# Reshaping a nanobody against the PLEKHO1 PH domain

A valine lies on a strand of the target, a hydrophobic side chain among acidic neighbors, just beyond a loop rich in lysine and glutamate. This site belongs to the PH domain of bovine pleckstrin homology domain-containing family O member 1 (PLEKHO1), and the binder is a nanobody. All structures, and all verdicts on binding, are computed rather than measured.

Target sequence: PPEKVGWVRKFCGKGIFREIWKNRYVVLKGDQLYISEKEVKDEKNIQEVFDLSDYEKCEELRKSKSRSKKNHSKFTLAHSKQPGNTAPNLIFLAVSPEEKESWINALNSAIT

Starting nanobody: EVQLVESGGGLVQAGGSLRLSCVASGITSGLNNAAWYRQPPGNERDWVATIYRGALNYADSVKGRFTVSRDNAKNTLYLQMNSLEPEDTATYYCWDINNKIWGQGTLVTVSS

A model of the two together, with the target as the first chain:
Amino acid sequence: PPEKVGWVRKFCGKGIFREIWKNRYVVLKGDQLYISEKEVKDEKNIQEVFDLSDYEKCEELRKSKSRSKKNHSKFTLAHSKQPGNTAPNLIFLAVSPEEKESWINALNSAIT
Amino acid sequence: EVQLVESGGGLVQAGGSLRLSCVASGITSGLNNAAWYRQPPGNERDWVATIYRGALNYADSVKGRFTVSRDNAKNTLYLQMNSLEPEDTATYYCWDINNKIWGQGTLVTVSS
């Protein structure tokens, strides 16, 4: 069974007028993170797979400069700085600041 | 070591078609679990499609227009892109999930 699952919004870039955030279902299972547009219930519906060994930490946005409530729920899974690592940083908005903390704790626990 | 080379990008009119190829080279068979991503100008890489343990999954924005196929004998992953729209303009990357290797990308420009 997965350690944590849930819906987040994932940063997908900047459009001309606004940032693009898309709803994503996230499943943390062992050292793997699965991200999809729909709830994933078995292996045949997996869309994106990331290996947490390519990541060094999960952290929140630094609070001292933020004026947006969105930033209170924002967290980043940061790729390790080792040469040759091409894994992308992943930026998410949790459904609440409490859920953000839950994701940060779960992801950091899985990285170690 | 597996290396990935994308090809088939170019300039195409809206409504047109292109077929992208991603060839894996090396002694280890690549692209058994693989994905296509695209990076619009000035934006983050965004997921397009995945083949994972034999199942095919597509982003909603491309479903019905894009098709992934694989030629095991040639160790090649294909992305057939039909009914192209200007919003499909991006550099397209293939990603080998198991070997954690990106290709160098191939640029697709869709003009109106």

Numbering is sequential along each chain, with no antibody scheme. Each mutant is built on the best design so far, called the current lead.

## 1. Y52A

The binder's Y52, in CDR2, rests against target I46 and V49. Benchmarked against the starting design, Y52A ranks higher for predicted binding and becomes the current lead.

A52 makes no lasting contact. Binder R53 shifts from target E43 to I46, binder E44 gains target C12, and binder I97 leaves V49. These rearrangements do not clearly explain the gain.

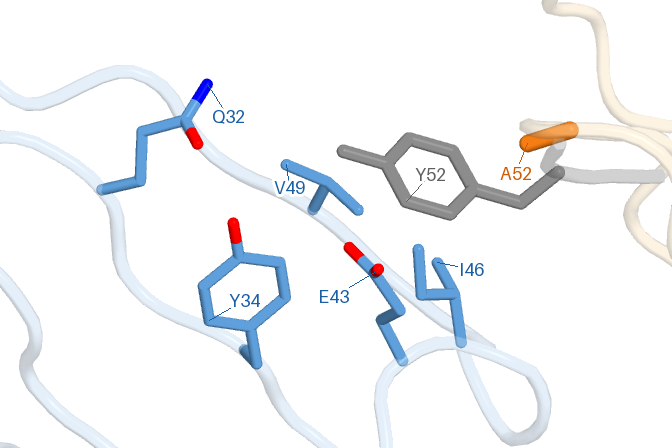
Y52A near target E43, I46 and V49, with the old side chain gray, the new one orange and target residues blue. In every panel, a dashed line is a polar contact in that particular model; the discussion ignores those that don't recur across predictions.

## 2. R53K/N57S

In CDR2, R53 hydrogen-bonds to target Y34 and touches I46, while N57 hydrogen-bonds to the target backbone at K44 and I46. R53K/N57S is predicted to make the nanobody bind far worse.

No reliable pose emerges. The shorter side chains may fall short of their partners, but neither edit can be blamed alone.

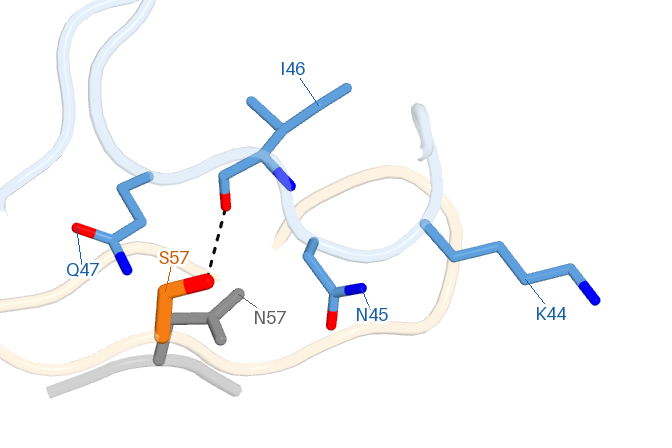
N57S beside target K44, N45, I46 and Q47.

## 3. T50N/K100Y

T50 in CDR2 hydrogen-bonds to the backbone of target Q47, and K100 in CDR3 forms salt bridges with target D51 and D54. Where T50N/K100Y is made, modelled affinity falls steeply.

The complex cannot be placed with confidence. Tyrosine lacks the charge that pairs with the aspartates, a plausible cost, though T50N may also contribute.

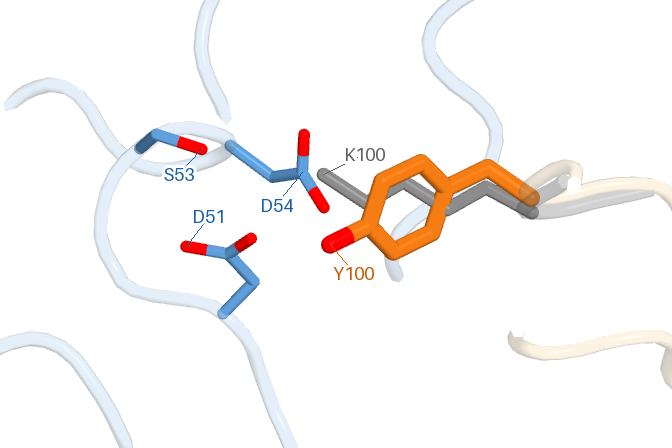
K100Y, overlaid on the earlier pose, near target D51, S53 and D54.

## 4. R53W/A59K

Binder R53 contacts target Y34 and I46, while A59, also in CDR2, grazes target E37. With R53W/A59K, predicted association is strongly disfavored relative to the current lead.

Without a trustworthy pose, it is unclear whether the bulky tryptophan, the long lysine or both are responsible.

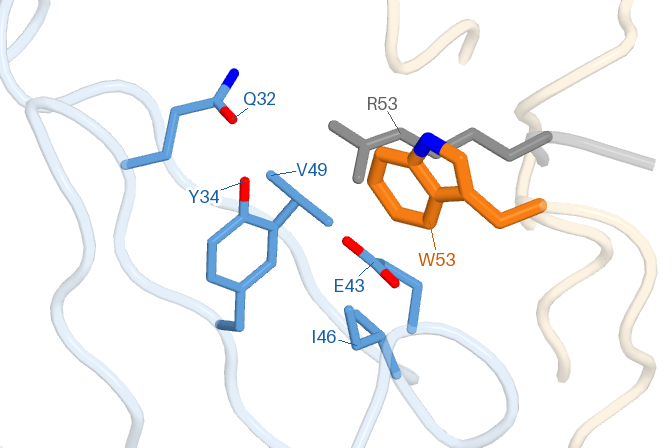
R53W near target Y34, E43 and I46.

## 5. N33F

N33, in CDR1, has no stable contact with the target. The prediction for N33F: a worse binder.

The mutant's placement is uncertain, so contacts offer no explanation. The current lead still carries only Y52A.

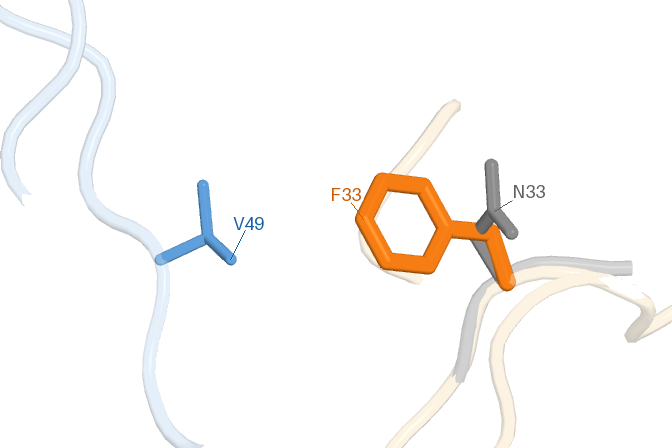
N33F, superimposed on the earlier pose, beside target V49.

## 6. N33F/Y58S

The same edit at the unengaged N33 now accompanies one at CDR2's Y58, which brushes target E37 and Q47. Predicted affinity for N33F/Y58S goes up, and both edits are kept.

F33 settles against target V49, while S58 only skims E37. Binder A52 takes over from R53 in touching target I46, and binder W102 loses a hydrogen bond to the backbone of target T86. Y58S is the only difference from mutant 5, so it helps when F33 is present, perhaps by letting the nanobody sit where that ring can reach the valine.

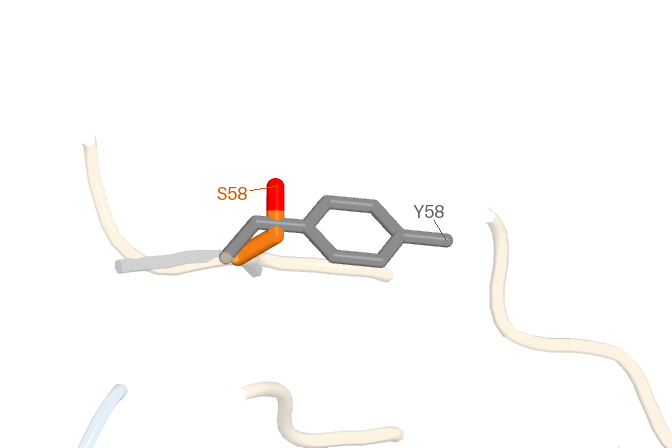
Y58S, with no target residue near enough to be drawn.

## 7. A52S/S58M

Binder A52 now touches target I46, and S58 lies at the fringe near target E37. Against the current lead, A52S/S58M ranks far lower for computed binding.

No dependable pose is found. A hydroxyl beside isoleucine or renewed bulk at position 58 could be unfavorable, but the two effects are not separated.

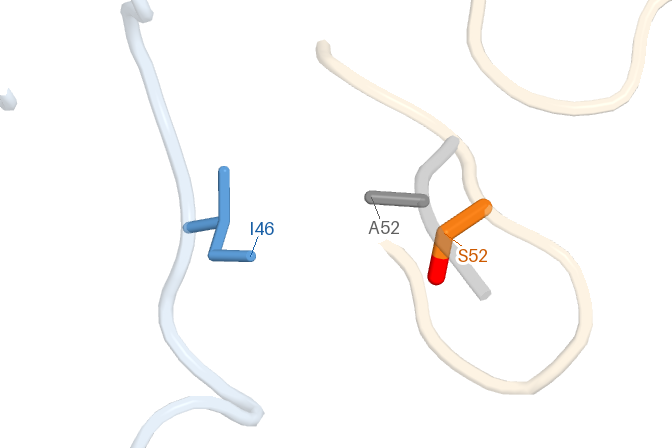
A52S, laid onto the earlier pose, beside target I46.

## 8. A52L

This edit enlarges the binder alanine that meets target I46. A52L is expected to make the nanobody bind much worse.

The model gives no convincing arrangement. Leucine suits isoleucine chemically, so the difficulty may be the fit of its branched shape.

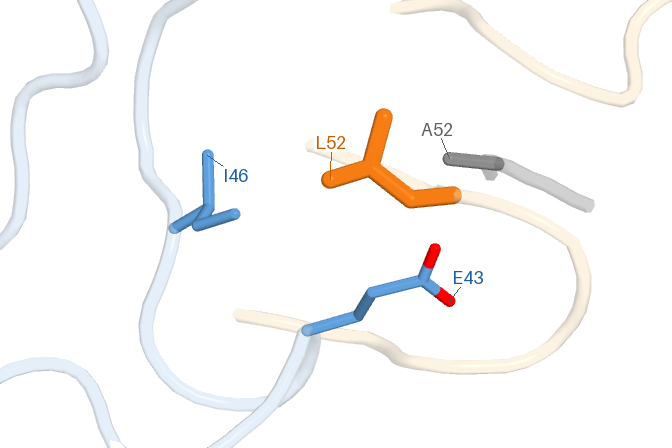
A52L near target E43 and I46.

## 9. I97Y

In the current lead, CDR3's I97 has no persistent target contact. Where I97Y is made, predicted affinity climbs, and the edit is carried forward.

Y97 lies against target V49 and hydrogen-bonds to its backbone, although binder A55 loses its packing against target K44. Tyrosine probably works by offering both a broad ring for the valine side chain and a polar group for the strand's backbone.

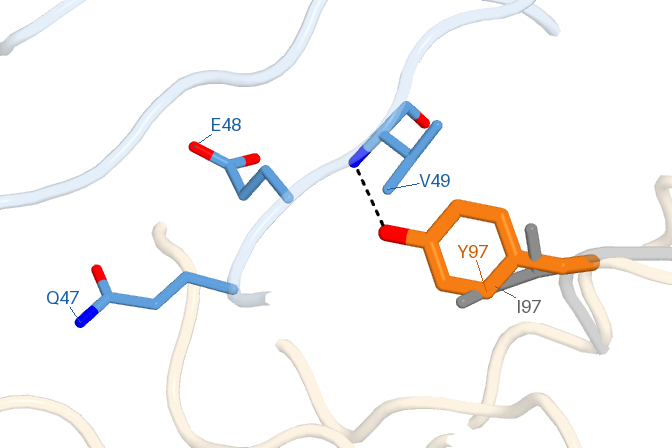
I97Y alongside target Q47, E48 and V49.

## 10. N57R/A59R

Binder N57 bonds to the backbone of target K44 and I46 and nestles against N45 and I46. Binder A59 scarcely reaches target E37. For the N57R/A59R mutant, modelled association is heavily disfavored.

Its pose is unresolved. Arginine may be too long to reproduce asparagine's backbone bonds, though A59R could share the blame.

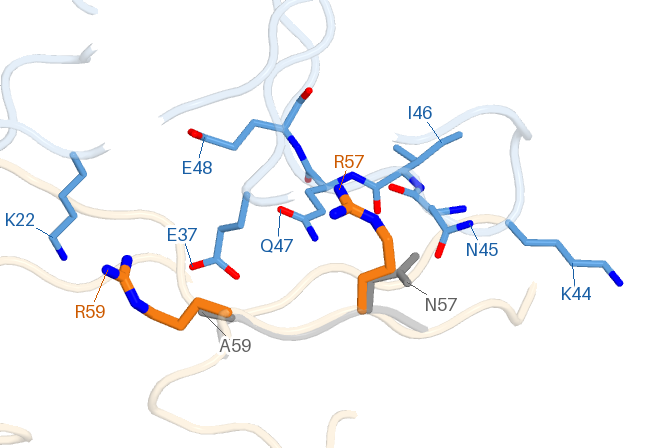
N57R/A59R, overlaid on the earlier pose, near target E37, K44, N45 and I46.

## 11. F33I/S58M

Binder F33 leans on target V49, while S58 makes only glancing contact with target E37. The computed verdict on F33I/S58M: a worse binder.

I33 holds no steady contact, M58 remains peripheral, and binder Y97 loses its hydrogen bond to V49. A looser hold on the valine is the likely cause, although neither edit is tested alone.

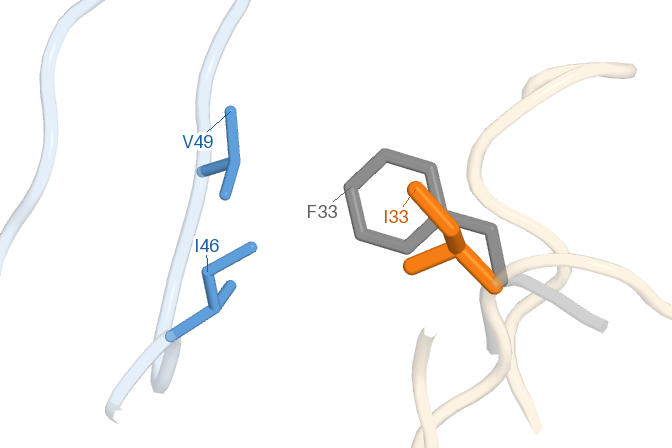
F33I near target I46 and V49.

## 12. N57D

This edit swaps the binder amide that bonds to the backbone of target K44 and I46 for a carboxylate of similar size. Predicted affinity for N57D goes down sharply.

There is no reliable pose to inspect, but aspartate adds a negative charge and cannot donate side-chain hydrogen bonds. A need for a compact, neutral amide would also fit the serine and arginine mutants.

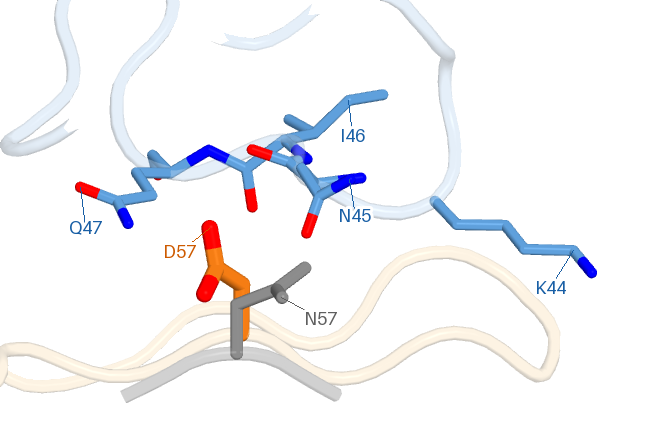
N57D, placed on the earlier pose, beside target K44 through Q47.

## 13. A52F/A55D

In CDR2, A52 contacts target I46 and A55 lightly touches target K44. Benchmarked against the current lead, A52F/A55D ranks higher for predicted binding, and both edits stay.

F52 spans target E43 and I46, D55 rests against K44, and binder R53 gains a salt bridge with E43. A flat ring may fit where leucine does not, and aspartate may benefit from the nearby lysine's charge, but credit cannot be divided. Removing the similar tyrosine helps in mutant 1, so its hydroxyl or the surrounding edits may matter.

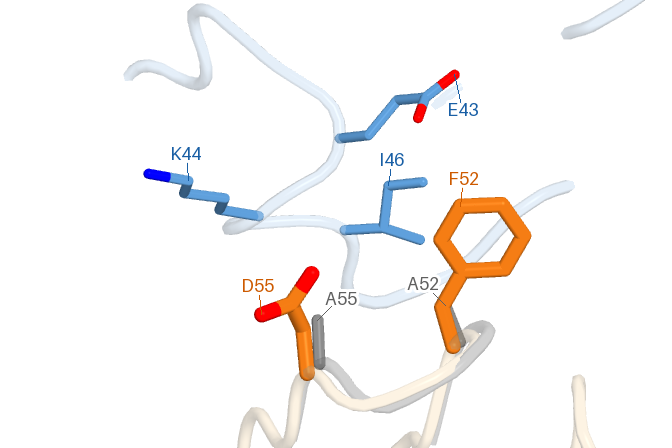
A52F/A55D with target E43, K44 and I46.

## 14. F33L/T50R

Binder F33 covers target V49, and T50 sits against target Q47, bonding to its backbone. F33L/T50R is predicted to make the nanobody bind far worse.

No credible pose results. Arginine may crowd the space that threonine fills, and leucine may cover the valine less well.

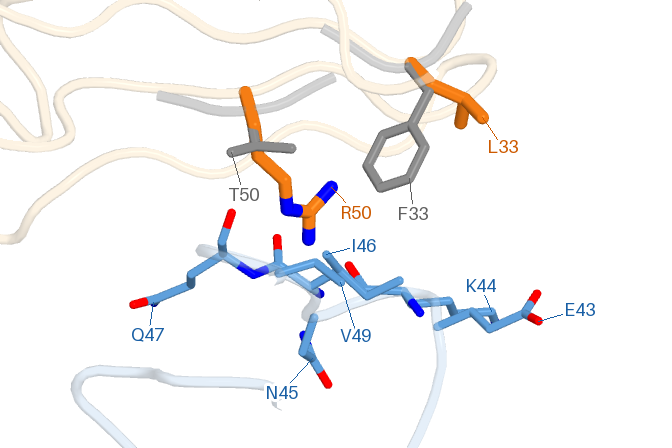
F33L/T50R, overlaid on the earlier pose, near target I46, Q47 and V49.

## 15. Y97R

Binder Y97 engages target V49 through both packing and a backbone hydrogen bond. Where Y97R is made, computed affinity drops.

R97 still touches V49 and forms a salt bridge with target D51, while binder F33 gains target I46. However, the bond to the V49 backbone disappears, as does that from binder W47 to the backbone of target Q47. The new charge pair apparently cannot repay those losses.

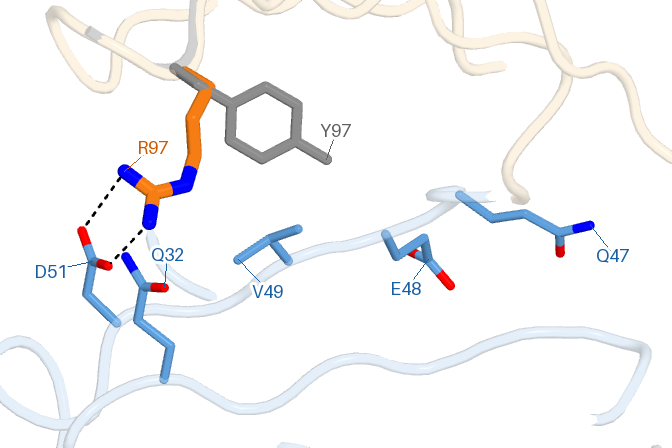
Y97R near target Q47, V49 and D51.

## 16. F33V/Y97T

The binder's F33 and Y97 both press on target V49. With F33V/Y97T, predicted association is strongly disfavored relative to the current lead.

V33 hardly reaches V49, and T97 touches it without a hydrogen bond. Binder N57 loses its bond to target K44 and its packing against I46, and binder N43 leaves target G13. New contacts from binder F52 to V49 and from D55 to the backbone of target N45 seem insufficient. Shrinking both rings probably unsettles the wider interface.

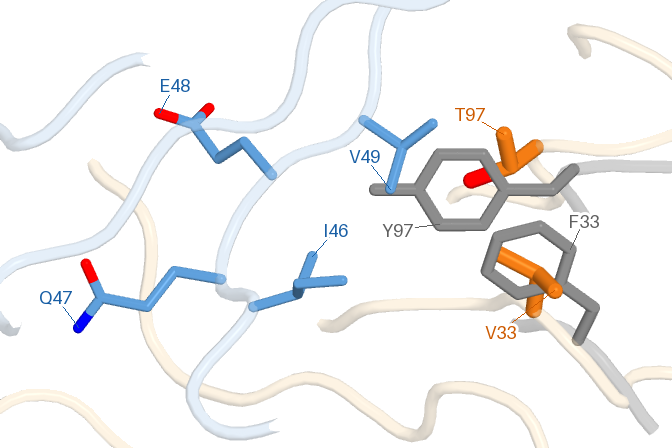
F33V/Y97T beside target I46 through V49.

## What this target wants from a binder

The best design is mutant 13, which carries N33F/Y52F/A55D/Y58S/I97Y relative to the start. It ranks far above the starting nanobody for predicted binding, and its interface is modelled with confidence.

Final sequence: EVQLVESGGGLVQAGGSLRLSCVASGITSGLNFAAWYRQPPGNERDWVATIFRGDLNSADSVKGRFTVSRDNAKNTLYLQMNSLEPEDTATYYCWDYNNKIWGQGTLVTVSS

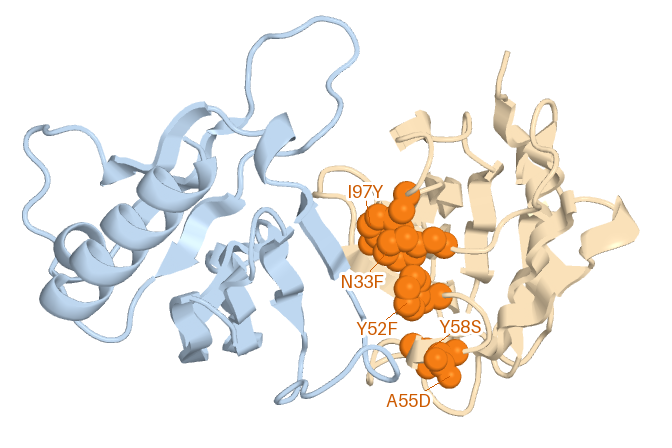
The final complex, with the target pale blue, the binder pale orange and side chains that differ from the start as orange spheres.

The predictions favor hydrogen bonds to the target backbone from K44 to V49, supplied by binder N57, T50, W47 and Y97. Single edits support asparagine at 57 and tyrosine at 97 most directly. They also favor aromatic cover for the hydrophobic residues: Y97 and F33 on target V49, with F33 accompanied by a small serine at 58, and F52 on target I46, tested only alongside D55.

Around this core, the favored design matches charges, placing binder K100 by target D51 and D54, R53 by target E43, and D55 by target K44. Framework Y37 and W102 hydrogen-bond to target E48 and T86, though no mutant tests them.

The predictions argue against replacing N57, putting leucine at 52, shrinking the rings at 33 and 97, or trading backbone hydrogen bonds for a salt bridge. Changes to binder T50, R53, A59 and K100 also fare badly, but that evidence comes only from paired edits.